Minibinder variants against the transcriptional regulator YvdT

A phenylalanine stands out from a helix of YvdT, an HTH-type transcriptional regulator from Betaproteobacteria, with acidic residues on one side of it and small hydroxyl-bearing residues on the other. All structures and binding outcomes here are computer predictions, not measurements.

Target sequence: MVLKAKANRPKASPPLINHRTIVGRNRRNKTEARIIEAALHVFAKRGPDAPVIDDFIKAAGIARGTFYNYFSNTDELLFATSTWLTDDLARSIENEVKLIKDPVVRHGVGIRLWMRKATLDSAWCGFVATVWFQGGFVSKAPLRDIRLGIKAGVMSCPSAECGWDMTLGTMRQAMIRLLKEPKLTKNGYPDQIIDIILQGLGVSAQLREQILAYQLPEIHISPKTII

Starting binder sequence: MTKRQEGFRNFLERLRRKGADSPAAATISEIVDLFEETLDPSKSREERQEAIDRVLEILENNDDPVLSLFYTNLGLARAFTS

The two are predicted to dock like this:
Amino acid sequence: MVLKAKANRPKASPPLINHRTIVGRNRRNKTEARIIEAALHVFAKRGPDAPVIDDFIKAAGIARGTFYNYFSNTDELLFATSTWLTDDLARSIENEVKLIKDPVVRHGVGIRLWMRKATLDSAWCGFVATVWFQGGFVSKAPLRDIRLGIKAGVMSCPSAECGWDMTLGTMRQAMIRLLKEPKLTKNGYPDQIIDIILQGLGVSAQLREQILAYQLPEIHISPKTII
Amino acid sequence: MTKRQEGFRNFLERLRRKGADSPAAATISEIVDLFEETLDPSKSREERQEAIDRVLEILENNDDPVLSLFYTNLGLARAFTS
């Protein structure tokens, strides 16, 4: 019930933020969010190492002094941008798929939800594929689900770590291709990639059909500037 | 300390300051302390890896949506300690 209250816009729910200082924080949060949103596009296009501060102040339409009110350098901004964009989706996906009892269906639906986001938001897709994956995916939930699938004999791969590495690497390359050829979404490429990943994990054709036909749940993302 | 590591340290100082107003302030402070261990040159590689593992444990056992912000940064911090 509480997990779904955000989608239902509860009228009387307790506030998560102290309203007494909200006006000052909202102005600063709006400017900060504008800088981070502009930074997403800069990093997605140019990668994490090439941009300089002028790239961000130009993209955000701000003065250099304004940038320094929020960030000391471009690497601090990189970490703020990565935090703002990717962790909310991963946690939102986990919260939705944890309701699915079968760990193989849970894994398959989870990566389908990830790929759907990539097809709907090219800036996010570019940032995640070029920046976020450099550090690796750290959640243990997908690894746990592959391990359970192997134990149940529903998945077959040399180890859960190997299966997850194959999943991540394939998803990253598919996201890069979708950036270059977005028309592939209309040709079913995202689901073809999911099907190939599941084949590589040893999932039966019958179960793969079930996963690919699963009606994807709606994803509820937490407000981007909670911190 | 590399430029990327200095940026991460600056980001951690920012998170500690902003997280002080959060209901999860104590947990945020613990996570920031553990991340700072990964930047400490007096720590062994094993000690840095243990700090990373402890952060992941905290995140996996805590449903507070504010903490989701740490997953991506944990991956990048792991790259610093290898």

That phenylalanine is target F79, and the 82-residue binder meets it with helices 1 and 4. Each mutant is made from the running best, initially the starting design, and its mutations carry forward only where stated.

Mutant 1. R14Y and K18Y replace basic residues on binder helix 1. R14 forms salt bridges with target E32 and E76, hydrogen-bonds to the Y70 backbone and rests on F71, while K18 pairs with E32 and holds I227. The predicted verdict is strongly destabilizing for binding. No reliable complex emerges, plausibly because neutral tyrosines cannot offset the target's glutamates.

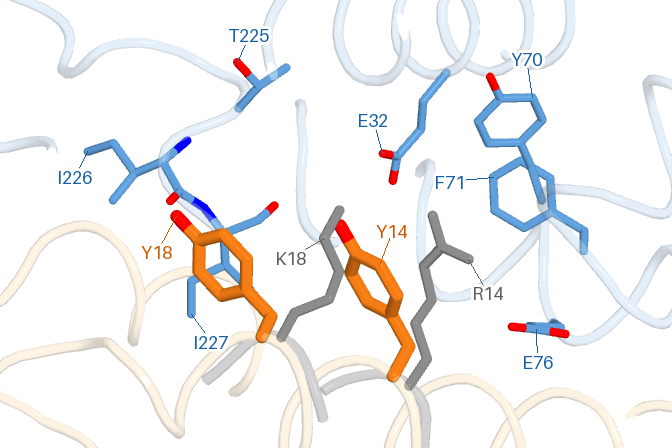
R14Y and K18Y overlaid on the earlier pose, with old side chains gray, new ones orange, and target residues, including E32, E76 and I227, blue. Throughout, dashed lines are the polar contacts of just the one model drawn; the description keeps to bonds found in a majority of the models.

Mutant 2. D63Y changes a binder loop residue that grazes target R91, and L69Q changes a helix 4 leucine lying against target T83 and I227. Under these mutations, predicted binding is worse. Q69 sits against T83 and D87, and Y63 only brushes K140. Binder E60 and Y71 gain contacts with target K140, while binder L56 leaves V138. Lost nonpolar packing may outweigh the gains.

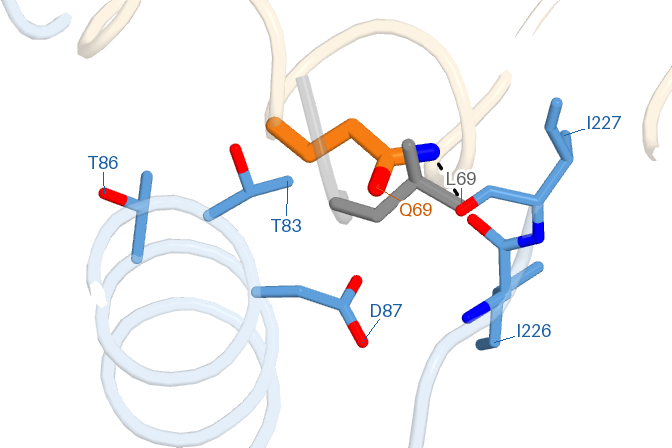
L69Q beside target T83, D87 and I227.

Mutant 3. G7Y and F11R alter helix 1, where G7 lies lightly against target N73, D75, E76 and F79, and F11 covers F79, A80 and T83. The modelled result is a severely impaired binder, with no dependable placement. Tyrosine may crowd the target helix, and arginine would bring charge onto a largely nonpolar patch.

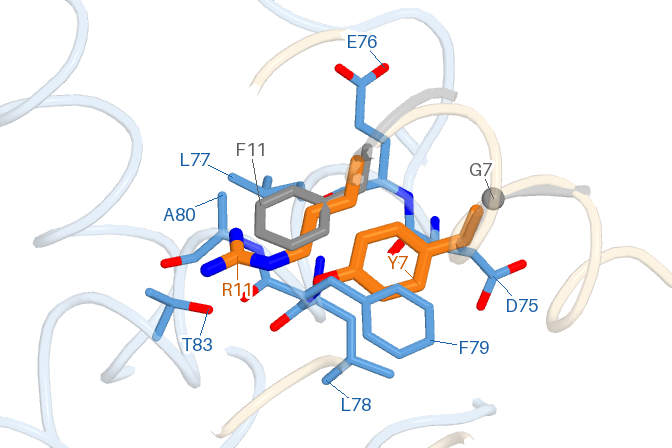
G7Y and F11R overlaid on the earlier pose, near target E76, F79 and T83.

Mutant 4. K18Y removes the lysine that meets target E32 and I227, and R78W replaces a helix 4 arginine skimming target G135, F137 and V138. The change is computed to be strongly destabilizing for binding, and the binder's position becomes uncertain. As in mutant 1, losing the lysine's salt bridge is a possible cause, though tryptophan's bulk may contribute.

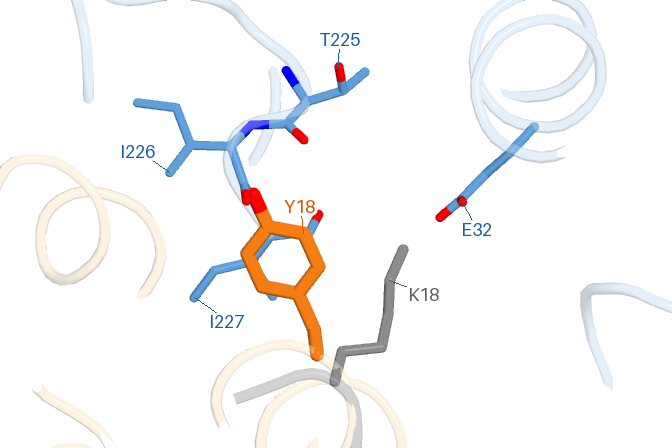
K18Y overlaid on the earlier pose, near target E32 and I227.

Mutant 5. F11I replaces the ring over target F79, A80 and T83, while D64W enlarges a binder loop residue at the edge of target R91. With this pair, binding is expected to be far worse. No convincing complex forms. Isoleucine is still nonpolar, so the shape of F11 may matter, but D64W could also be responsible.

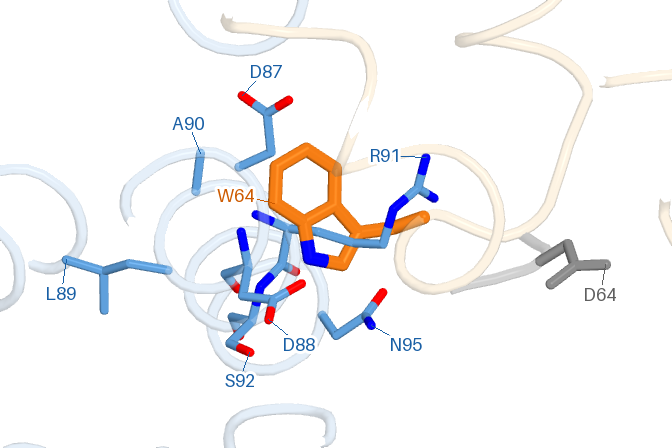
D64W overlaid on the earlier pose, near target D87, D88 and R91.

Mutant 6. G7Y and F8V change neighbors on helix 1: the glycine close to target D75, E76 and F79, and a phenylalanine resting on F79. The prediction is a greatly impaired binder without a settled position. Adding bulk at one site and removing it at the next probably spoils the fit around the target ring.

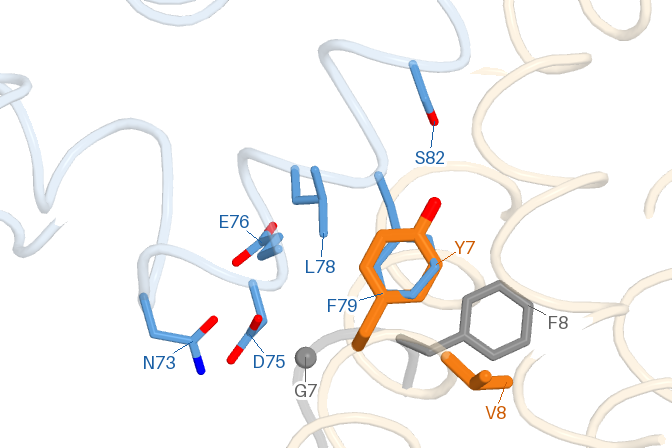
G7Y and F8V overlaid on the earlier pose, near target D75, E76 and F79.

Mutant 7. P65L and R78A lie at opposite ends of helix 4, where P65 grazes target R91 and S222, and R78 grazes the loop around V138. The modelled effect is strongly destabilizing for binding. No trustworthy arrangement is found, and such light contacts do not explain so large a loss.

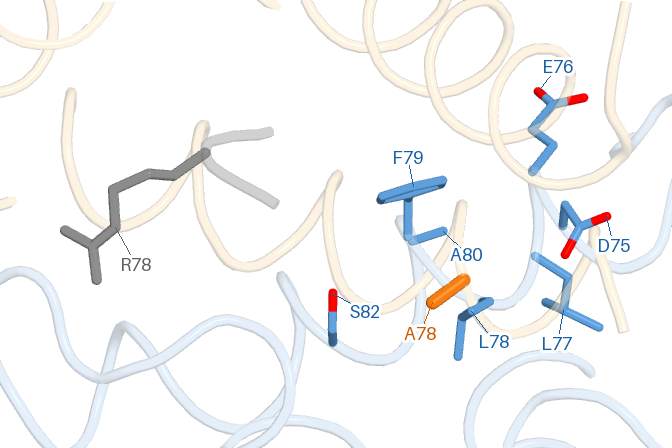
R78A overlaid on the earlier pose, with target L78, F79 and S82.

Mutant 8. K18Y and L69Y replace binder residues that both lean on target I227, with K18 also reaching E32 and L69 reaching T83. Under these mutations, predicted binding is far worse, and the interface cannot be placed reliably. The missing charge is again a suspect, and a ring may fit poorly in the leucine's space.

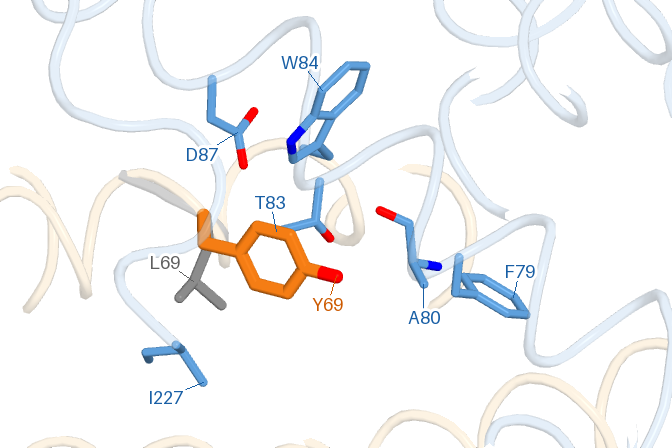
L69Y overlaid on the earlier pose, near target T83, D87 and I227.

Mutant 9. F8I removes a ring from beside target F79, and K18M neutralizes the lysine at target E32 and I227. The computed verdict is a severely impaired binder with no clear binding mode. Methionine keeps roughly the reach of lysine, which hints that charge matters. However, isoleucine at position 8, like valine earlier, may simply cover F79 poorly.

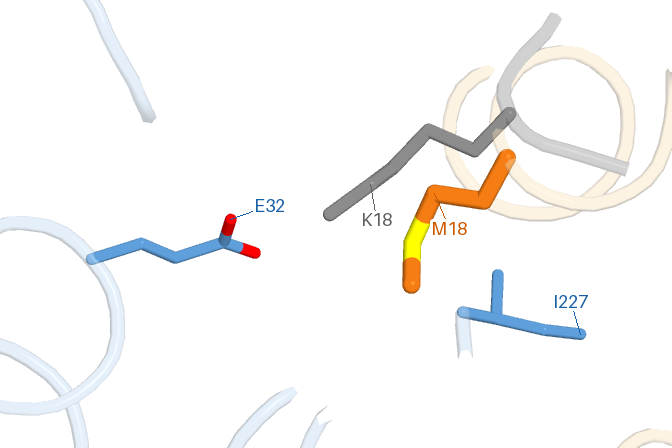
K18M overlaid on the earlier pose, near target E32 and I227.

Mutant 10. G7R adds a long side chain where glycine skims target N73, D75, E76 and F79, and L59W enlarges a helix 3 residue just touching target R91. The pair is predicted to be strongly destabilizing for binding. No credible complex results. Although the nearby acids might attract arginine, there may be no room for it, and the part played by L59W is unresolved.

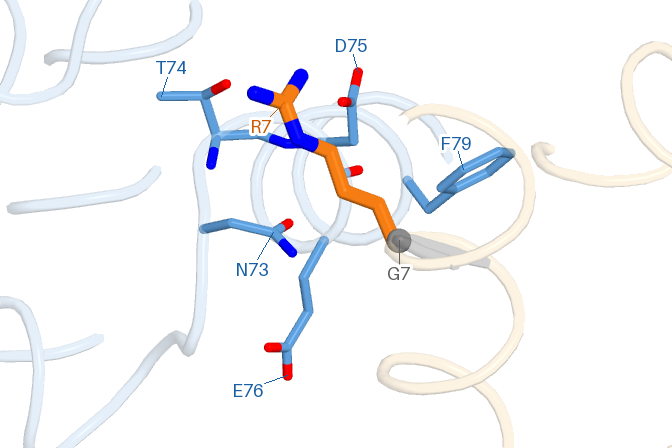
G7R overlaid on the earlier pose, near target D75, E76 and F79.

Mutant 11. L15M alters a helix 1 leucine against target I227, and L74E alters a helix 4 leucine against target V138. With these changes, modelled binding is far worse, leaving the binder's placement in doubt. Pressing a carboxylate against valine seems more costly than the conservative methionine swap, but neither is tested alone.

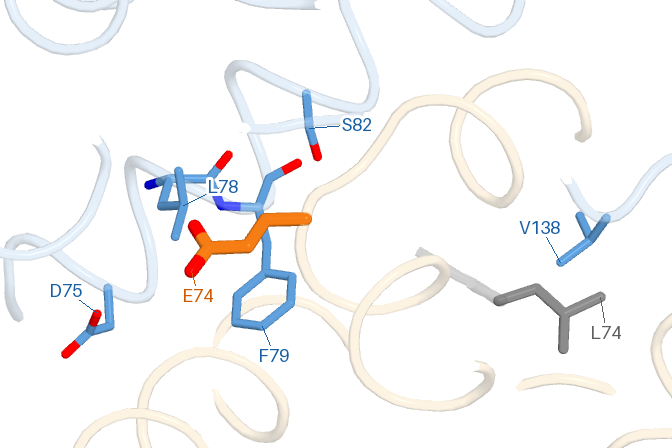
L74E overlaid on the earlier pose, with target F79, S82 and V138.

Mutant 12. N10A shortens a helix 1 residue resting on target E76, and F80L trims a helix 4 residue resting on target F79. The prediction is an improved binder, and both mutations enter the running best. A10 still meets E76, while L80 only brushes F79. The binder shifts: its D63 forms a salt bridge with target K140, and its S68 and the L69 backbone hydrogen-bond to target D87. Binder D21, L56 and T72 lose their contacts with R25, V138 and S82, respectively. The smaller side chains may permit a more favorable seating overall.

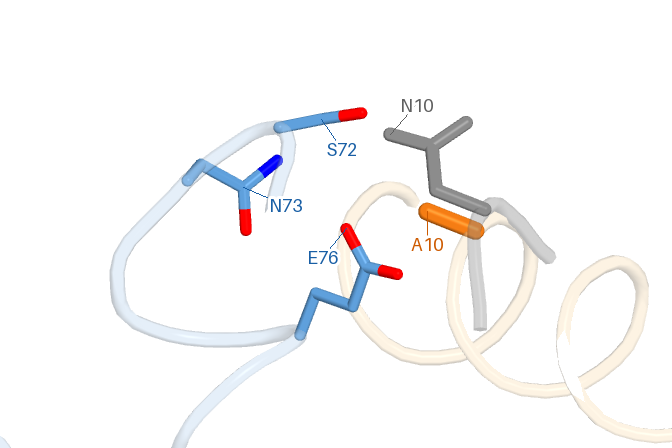
N10A beside target S72, N73 and E76.

Mutant 13. S22H changes a binder loop residue with no lasting target contact, and L74I reshapes the leucine that now lies against target F137. The computed verdict is stabilizing for binding, and both mutations carry forward. I74 rests on V138 and H22 grazes I226, although binder R14 loses its salt bridge to E76. A nonpolar residue at position 74 seems to suit this target loop, consistent with mutant 11, but the gain could come from either mutation.

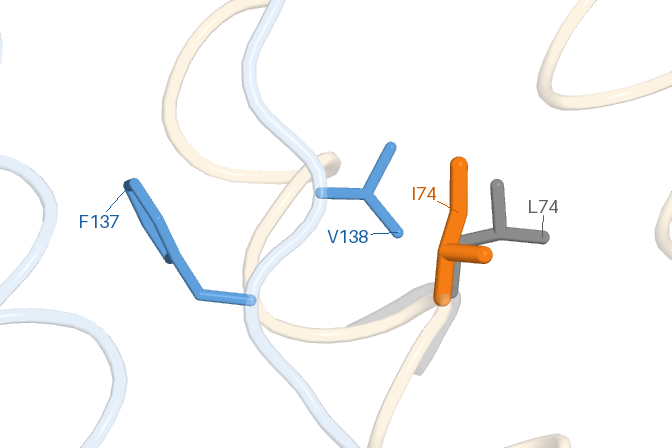
L74I beside target F137 and V138.

Mutant 14. R4N shortens the helix 1 arginine that pairs with target D49 and D75 and lies along L78 and F79. N73Y replaces the binder's helix 4 asparagine, which hydrogen-bonds to target T83. Under these mutations, binding is expected to be far worse. No well-defined complex remains. Asparagine lacks arginine's charge and reach, and tyrosine is probably too long to preserve the bond to T83.

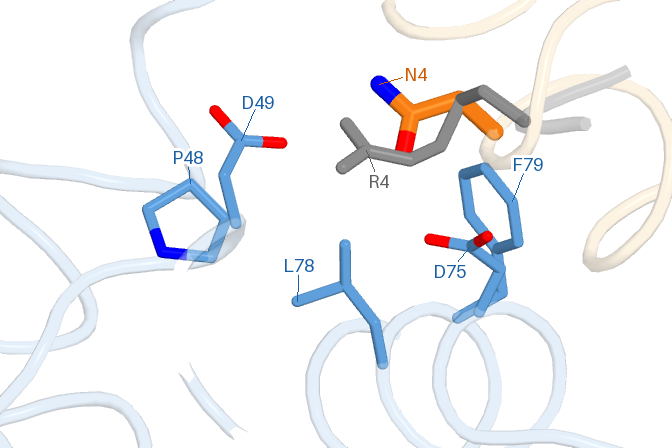
R4N overlaid on the earlier pose, near target D49, D75 and F79.

Mutant 15. A51L changes a helix 3 residue with no stable target contact, and L76Q puts an amide where a helix 4 leucine meets target F79. The modelled result is an improved binder, which becomes the running best with both mutations. Q76 stays against F79 and adds hydrogen bonds to target S82 and T83, while L51 remains unengaged. Binder L59 and T72 lose hydrogen bonds to K140 and T86, and binder Y71 leaves S139. Glutamine probably suits this boundary between a ring and hydroxyl groups, though an indirect contribution from L51 is possible.

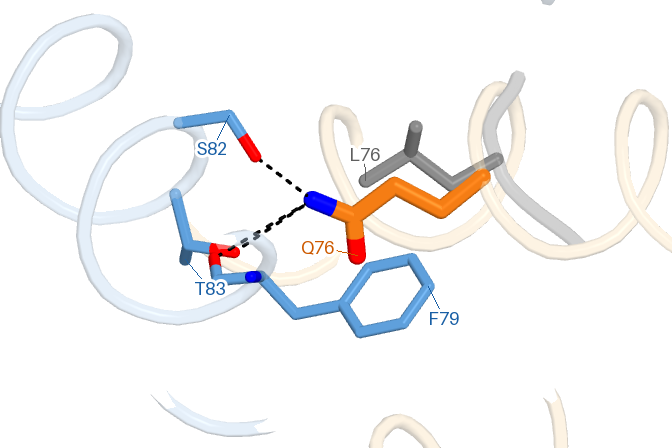
L76Q beside target F79, S82 and T83.

Mutant 16. G7N adds an amide at the glycine facing target D75, E76 and F79, and T72N replaces a helix 4 threonine nestled against target T83 and W132. The predicted effect is strongly destabilizing for binding, with no reliable geometry. Crowding at position 7 or loss of threonine's methyl group could account for it.

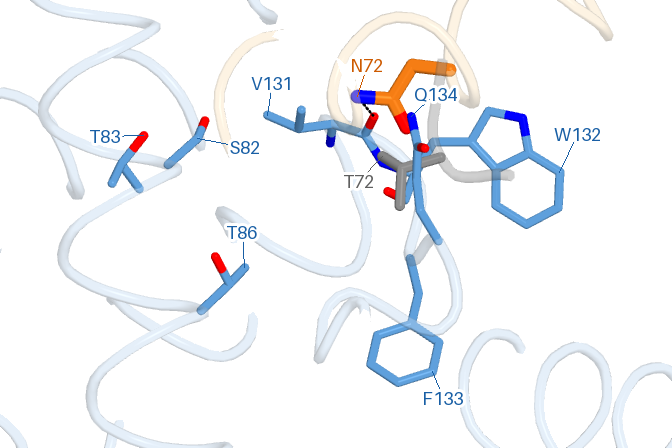
T72N with target T83, T86 and W132.

Mutant 17. G7N, at the same glycine beside target F79, is paired with A79R, at a binder helix 4 alanine that grazes target G135. With this pair, computed binding is far worse, and no firm placement emerges. Tyrosine, arginine and asparagine at position 7 all accompany large losses, which suggests a tight space, although each comes with a second mutation.

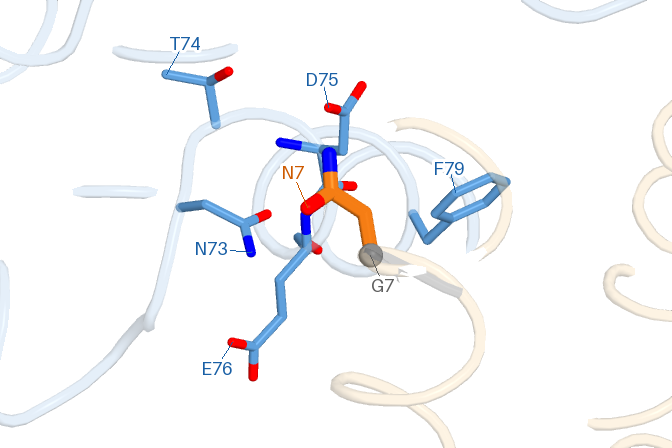
G7N overlaid on the earlier pose, near target N73, D75, E76 and F79.

The best design overall is mutant 15, which carries N10A, S22H, A51L, L74I, L76Q and F80L. It is predicted to bind far better than the starting design, and its interface is modelled with confidence.

Final binder sequence: MTKRQEGFRAFLERLRRKGADHPAAATISEIVDLFEETLDPSKSREERQELIDRVLEILENNDDPVLSLFYTNIGQARALTS

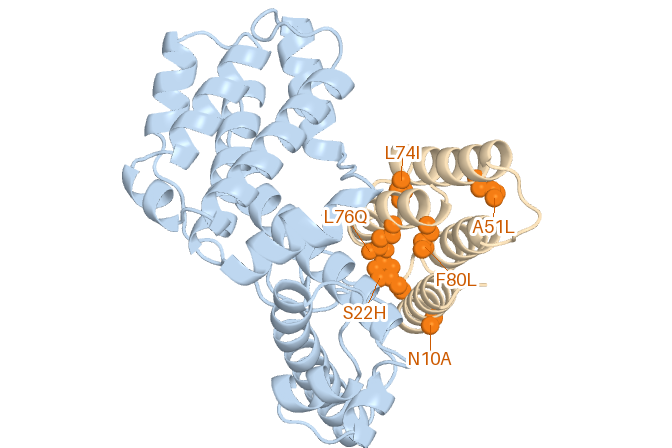
The whole final complex, with the target pale blue, the binder pale orange and side chains that differ from the start as orange spheres.

The predictions favor a binder that surrounds target F79, with aromatic rings at binder positions 8 and 11, glycine at 7, and a glutamine at 76 that also reaches target S82 and T83. Alanine at 10 and leucine at 80 suffice. Basic residues on helix 1 match the acidic flank: binder K3 meets D75, R4 meets D49 and D75, and R14 and K18 meet E32.

On helix 4, the favored pattern is nonpolar packing edged by hydrogen bonds. Binder V66 and L69 lie against target I226, Y71 and I74 against V138, and T72 against T83 and W132. Binder S68 bonds to D87 and R91, binder N73 bonds to T83, and D63 in the preceding loop pairs with K140.

Because every mutant pairs two mutations, preferences at single positions remain inferences. With that limit, the predictions argue against enlarging binder G7, removing the rings at 8 and 11, neutralizing 4, 14 or 18, making 69 polar or aromatic, or placing an acid at 74.